User: The target is the pilus assembly protein PilZ from Pseudomonadota.

Target sequence: MRLYIRHPTDVPIDFQLGGRASAHRKKLTNYSEGGLCFLTDDHIEPGTEIHIAIPITPPQFHATGVVVWSRQEEDCYLIGVKFIGEETAYAVRMVEQLCYIEHYKQSVKTSEGRSLSGEEAAIEWIEKFAGEFPT

Starting binder: QSSEEELMSIFKRFIKQVKKVKDGSEAKKLQRNVLKQIRKILKESPGDERLRKKAFQIRRFAFLIVAAQ

The predicted pose of the binder on its target:
């Protein structure tokens, strides 16, 4: 079973380790049916519980996962996270939707100079593209 | 008005309504209402895959908003 597929994104991600109140802003690099991965400056041991948020306004997505691998990439580490709990497939679907909405939001700002809120981008993306999107 | 236009109208109305509520109990009531309306639209257009795919994403986004309350 594939834990993730590499789909480059620029979606911001915040995380906290083991319940510590430490916020880290990074960029989501991939997501899959079992989880996600992101780049960070520090190694995180496999087995570490991680609490993540995708701080896209609005809504913010929150989930708990466990680090399943950490791979050094030049000056940083690529961290693979598996979502835990009965909501794993649900969590992946939420991340997927947020990534498409954020990408659309950025595309509209770049190509048309329009700055959309998260809800505005969701409405436009669903209206224009969701009918063609595989589920 | 087509089923897709009706679906988008329901979604836009939900977005406006949920912004006005100040607690999660009211947001959950709004969510249940929009889900009921979506089910009715889908039942009236069986086999419309495009409509079903839009409804799926609307339901998912509605859940995100309510969970954030």
């Amino acid at each position: 079973m594939r834990l993730y597929i590499r789909h480059p994104t620029d979606v911001p991600i915040d995380f906290q380790l083991g319940g510590r109140a430490s916020a880290h802003r990074k960029k989501l690099t991939n997501y899959s049916e079992g989880g996600l991965c992101f780049l960070t400056d520090d190694h995180i041991e496999p087995g570490t519980e991680i609490h993540i948020a995708i701080p896209i306004t609005p809504p913010q997505f929150h989930a708990t996962g466990v680090v399943v691998w950490s791979r050094q990439e030049e000056d940083c580490y690529l961290i693979g996270v598996k979502f835990i709990g009965e909501e794993t497939a649900y969590a992946v679907r939420m991340v997927e939707q947020l990534c498409y909405i954020e990408h659309y939001k950025q595309s509209v700002k770049t190509s048309e100079g329009r700055s959309l809120s998260g809800e505005e981008a969701a409405i436009e993306w669903i209206e224009k593209f969701a009918g063609e999107f595989p589920t | 008005q087509s089923s897709e236009e009706e679906l988008m109208s329901i979604f836009k109305r939900f977005i406006k309504q949920v912004k006005k509520v100040k607690d999660g109990s009211e947001a959950k009531k709004l969510q249940r209402n929009v889900l009921k309306q979506i089910r009715k639209i889908l039942k009236e257009s069986p086999g419309d895959e495009r409509l079903r795919k839009k409804a799926f994403q609307i339901r998912r986004f509605a859940f995100l908003i309510v969970a954030a309350q």

All structures and binding outcomes here are computed predictions rather than measurements.

Will K12H let the binder engage the target more strongly?

Expert: No, it is predicted to engage far less strongly. Binder K12, in helix 1, rests against target I123. With histidine there, the binder cannot be placed reliably, so no new contacts explain the drop. The start remains the running best.

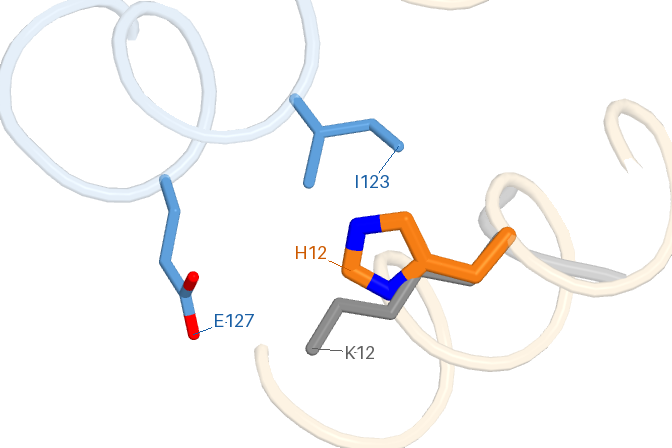
K12H laid onto the earlier design's pose, with the old side chain gray, the new one orange, and target I123 and E127 blue. Throughout, dashed lines are the polar contacts of just the one model drawn; the discussion ignores those that don't recur across predictions.

User: Suppose someone swaps in K19R/R52A/K54Q. Is that an upgrade for binding?

Expert: No, the prediction is more of a wash. In helix 1, R19 turns a packing contact with target E119 into a salt bridge. In helix 3, A52 gives up a faint contact with target T135, while Q54 hydrogen-bonds to the backbone of target I126 as well as E127 but loses the lysine's packing. None is kept.

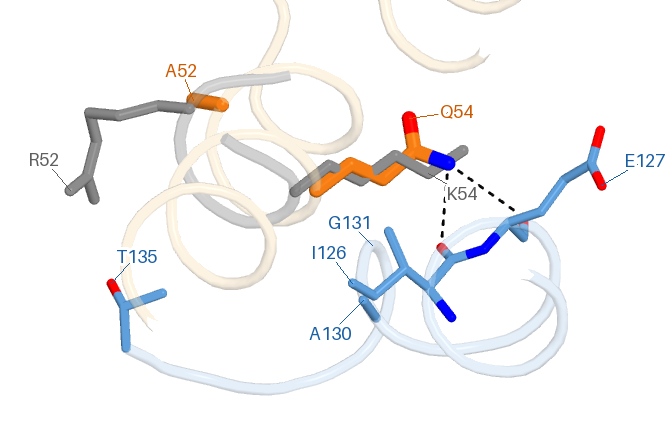
K54Q and R52A with target I126, E127, A130, G131 and T135.

User: Does F63W leave binding intact?

Expert: Yes, predicted binding is essentially untouched. Either ring at this helix 3 position lies against target Y90 and M94, so the larger one seems to add nothing. F63 stays.

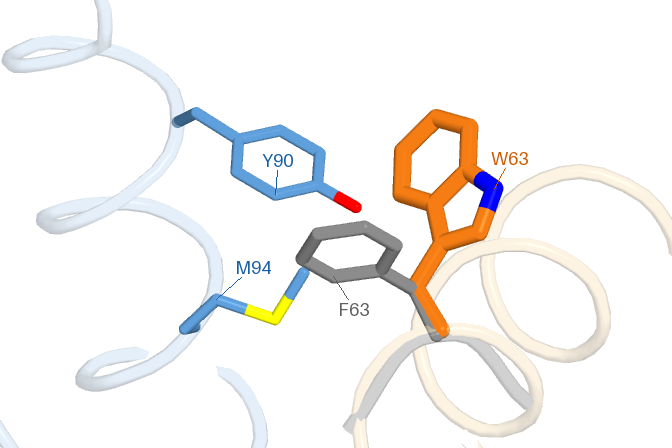
F63W with target Y90 and M94.

User: Will F63R give the binder a stronger hold?

Expert: Yes, a stronger hold is predicted. Arginine leaves target M94 but still packs against Y90 and forms a salt bridge with E87. Its long stem and charged tip probably suit an aromatic patch with an acid beside it. Among other shifts, binder K12 gains a salt bridge to target E127. This candidate becomes the running best.

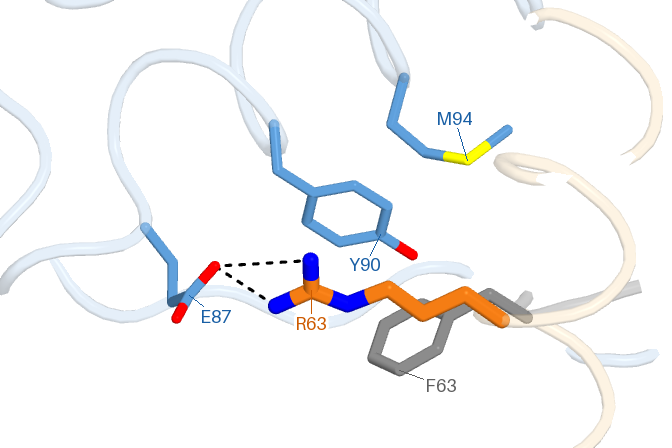
F63R with target E87, Y90 and M94.

User: Would adding K12R/Q57A/R60D be an upgrade?

Expert: Yes, a predicted upgrade. Binder R60, in helix 3, holds a positive charge near target R93. D60 makes a salt bridge there instead and hydrogen-bonds to target Q97. Binder A57 only grazes target Q97, W125, I126 and A130, giving up the glutamine's hydrogen bonds, and R12 keeps the bridge to target E127.

Turning repulsion into attraction is a plausible cause, but the three replacements arrive together, so none can take the credit alone. All enter the running best.

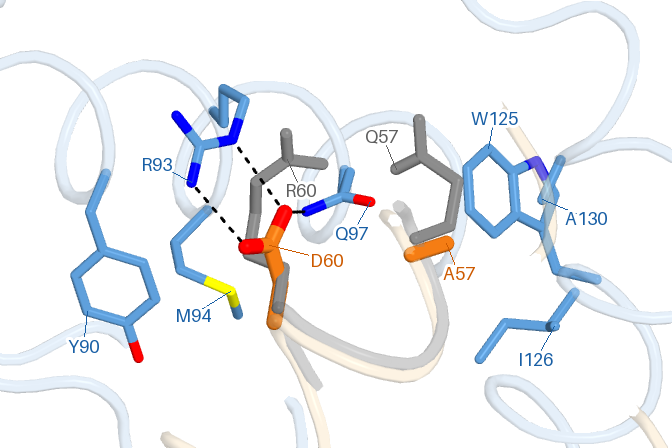
R60D and Q57A with target Y90, R93, Q97, W125 and A130.

User: Does A57L leave binding intact?

Expert: No, it impairs predicted binding. Leucine packs against target Q97, W125, I126 and A130, which alanine only brushes, but binder F61 loses contact with target A122. The extra bulk may disturb the seating of that ring, one helical turn away. A57 stays.

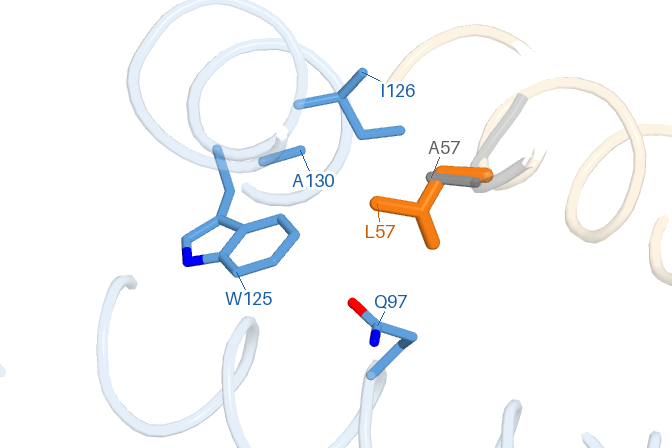
A57L with target Q97, W125, I126 and A130.

User: Will L64Y make the binder engage more strongly?

Expert: No, about as strongly, as modelled. Binder L64, in helix 3, touches target F61 and M94. Tyrosine also reaches target P59 and L98 and hydrogen-bonds to the backbone of T57 and P59. However, binder D60 and F61 both lose contact with target Q97, which may offset the gains. L64 stays.

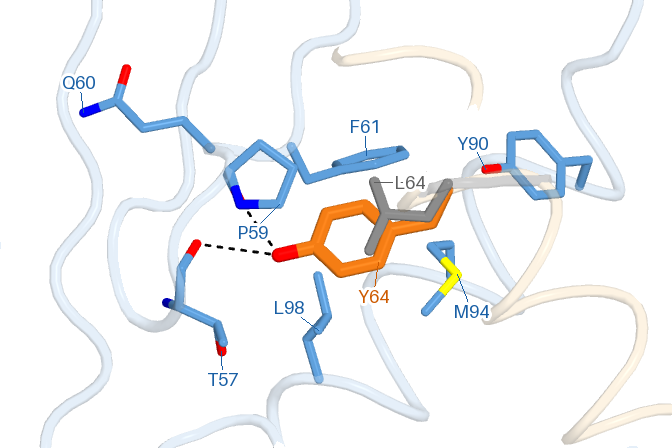
L64Y with target T57, P59, F61, M94 and L98.

User: Suppose F11L goes in. Is that an upgrade?

Expert: No, it is computed to be a wash. Binder F11, in helix 1, spans target I123 and I126, while leucine reaches only I126, and binder F61 also sheds some packing. A smaller hydrophobic side chain appears adequate, but the running best keeps F11.

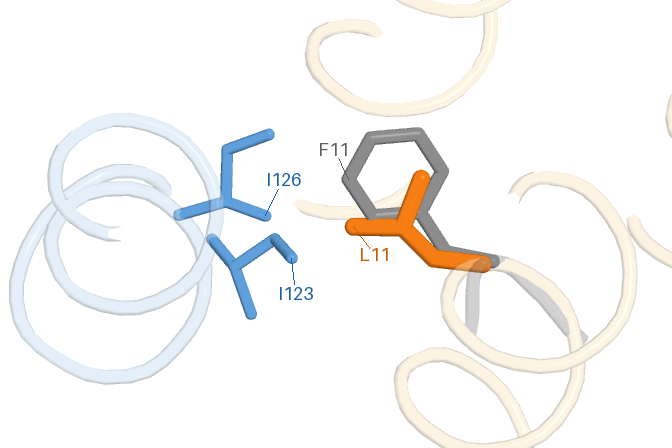
F11L with target I123 and I126.

User: Is binding preserved with R12K/I15N/A57G?

Expert: No, it is predicted to suffer. Binder K12 lacks the arginine's salt bridge to target E127, polar N15 loses the isoleucine's packing against target I123, and G57 hardly meets the target. Glycine also tends to destabilize helices. Any of these could contribute, and the candidate is dropped.

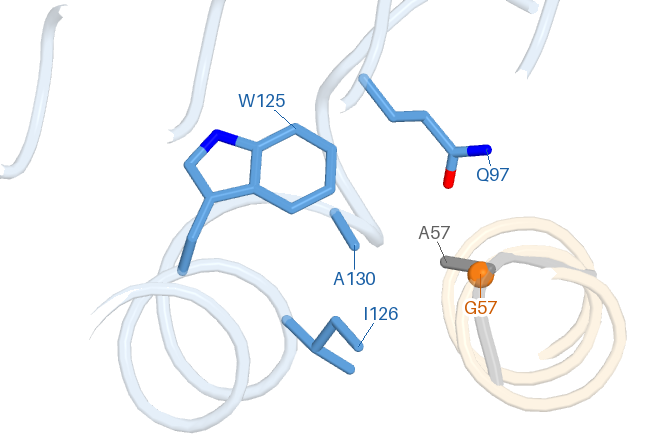
A57G with target Q97, W125, I126 and A130.

User: Will K53N strengthen the interaction?

Expert: No, the expected strength is about the same. Binder K53, in helix 3, lies along the target's tail at G131, F133 and T135. The shorter asparagine loses T135 but hydrogen-bonds to the G131 backbone, apparently an even trade. K53 stays.

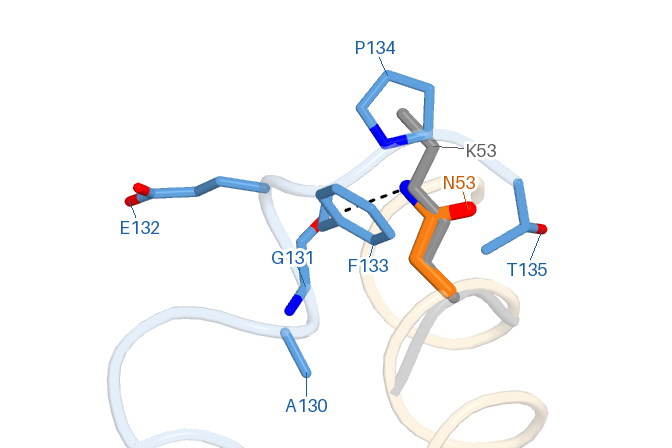
K53N with target residues A130 through T135.

User: Would swapping in F11M/K54S/R63Y be an upgrade?

Expert: No, a predicted downgrade. Binder M11 preserves the contacts with target I123 and I126. S54 lets go of target I126 and E127, bonding to the G131 backbone instead, and Y63 keeps target Y90 but loses the E87 salt bridge. That loss fits the earlier advantage of arginine over an aromatic ring, though it is not isolated here. The running best is unchanged.

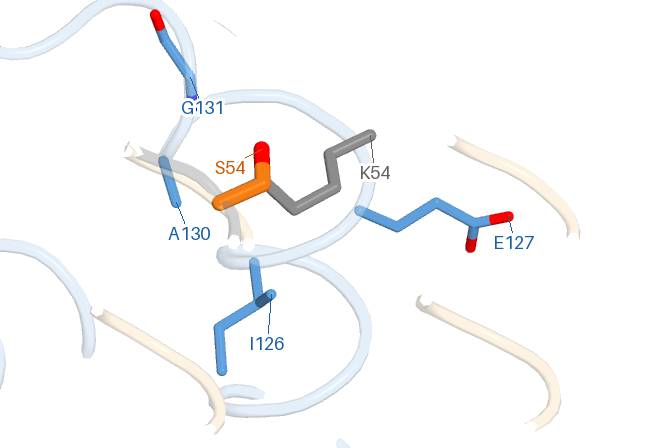
K54S with target I126, E127, A130 and G131.

User: Does A57G/D60H/F61I leave binding intact?

Expert: No, predicted binding is severely impaired. Binder F61 nestles among target M94, Q97, L98, I101, A122 and I126, whereas isoleucine reaches only Q97 and I101. Binder H60 loses the salt bridge to target R93 and the hydrogen bond to Q97. G57 gains a backbone hydrogen bond to target Q97 but may loosen helix 3. An underfilled hydrophobic pocket and a lost charge pair are likely contributors, in unknown proportion. None is carried forward.

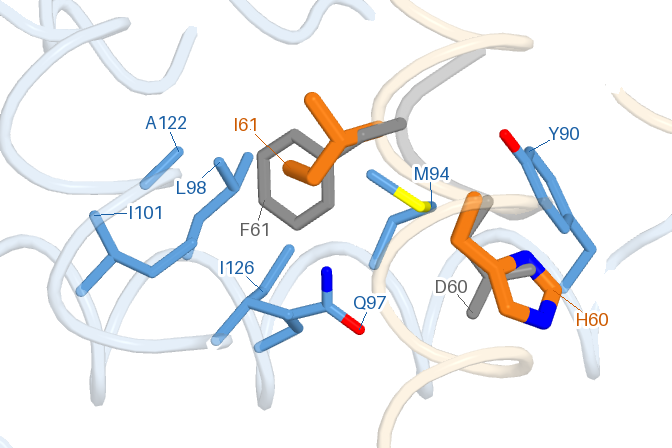
F61I and D60H with target Y90, M94, Q97, L98, I101, A122 and I126.

User: Will A57V let the binder engage more strongly?

Expert: No, about as strongly in the prediction. Valine packs against target Q97, I126 and A130, which alanine only skims. Binder F61 loses target A122, just as with leucine, so that loss alone cannot explain leucine's poorer result. The site may simply tolerate only modest bulk. A57 stays.

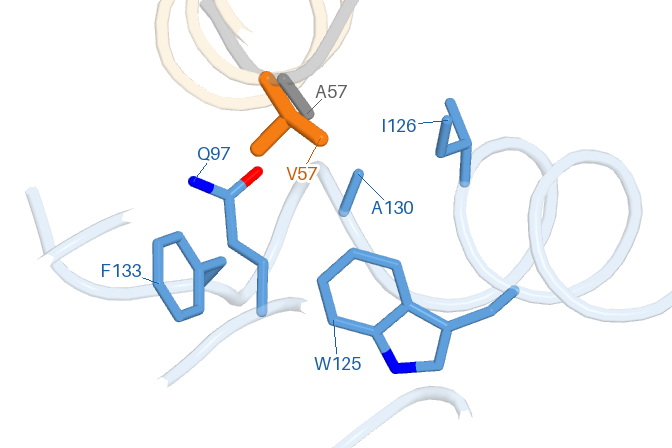
A57V with target Q97, W125, I126, A130 and F133.

User: Suppose someone introduces I15V/K19R/D60Y. Is that an upgrade?

Expert: No, it is modelled as a downgrade. Binder position 15 shifts from target I123 to E119, and R19 keeps the lysine's salt bridge to E119. Binder Y60 lies against target Y90, R93 and M94 without the aspartate's salt bridge or hydrogen bond, and binder F61 loses some packing. The missing negative charge is a reasonable suspect, though not tested alone. The candidate is set aside.

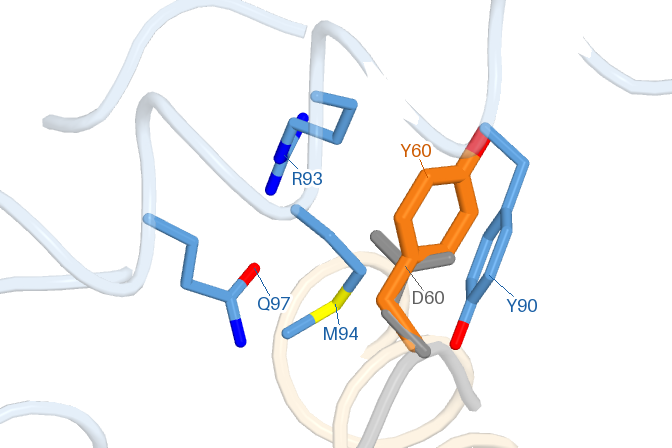
D60Y with target Y90, R93, M94 and Q97.

User: Does binding hold up under I15L?

Expert: Yes, it is predicted to be essentially untouched. Both side chains reach from helix 1 to target I123, suggesting that either hydrophobic shape serves. I15 stays.

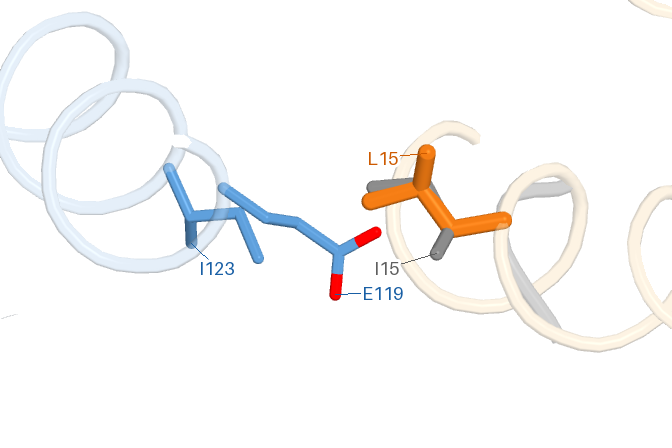
I15L with target E119 and I123.

User: Will I58V tighten the binder's hold?

Expert: No, the computed hold is about the same. Binder I58, in helix 3, rests on target I126, which the shorter valine scarcely reaches, and binder R63 loses some packing against target E87. Neither change seems to cost much. I58 stays.

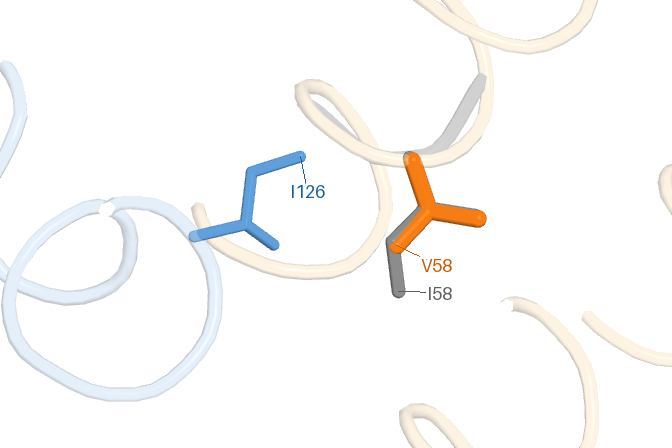
I58V with target I126.

User: Which design is best overall, and what does this target want from a binder?

Expert: The best carries K12R/Q57A/R60D/F63R. It is predicted to bind far better than the start, with a confidently modelled interface.

Final sequence: QSSEEELMSIFRRFIKQVKKVKDGSEAKKLQRNVLKQIRKILKESPGDERLRKKAFAIRDFARLIVAAQ

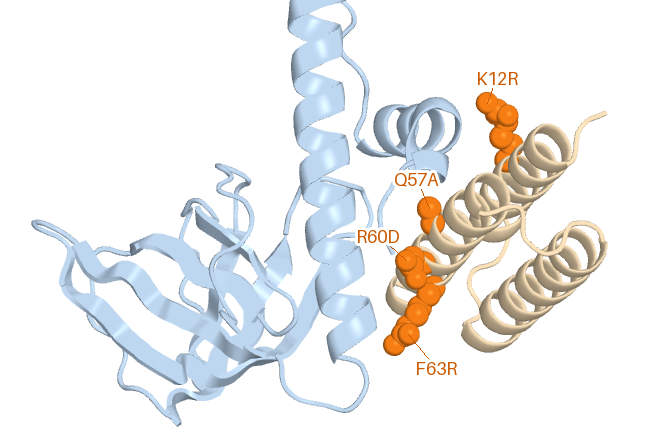
The whole final complex, with the target pale blue, the binder pale orange and side chains that differ from the start as orange spheres.

The predictions favor a hydrophobic core bordered by matching charges. Binder F61 fills the pocket between the target's helices, while M8, F11, I15 and I58 cover target I123 and I126. Binder L64 meets target F61 and M94, and binder I65 and A68 rest on target P59. Conservative replacements at binder positions 11, 15 and 58 are individually tolerated.

Around that core, they favor arginine at binder position 63 for target E87, the only gain traced to a single replacement. They also appear to favor aspartate at 60 for target R93, arginine or lysine at 12 near target E127, and a compact alanine or valine at 57.

They argue against histidine at 12 and leucine at 57. Less certainly, because the evidence comes from combined replacements, they disfavor glycine at 57, shrinking binder F61 and giving up the salt bridges at 60 or 63. Extra contacts alone, as with tyrosine at 64, do not ensure better predicted binding.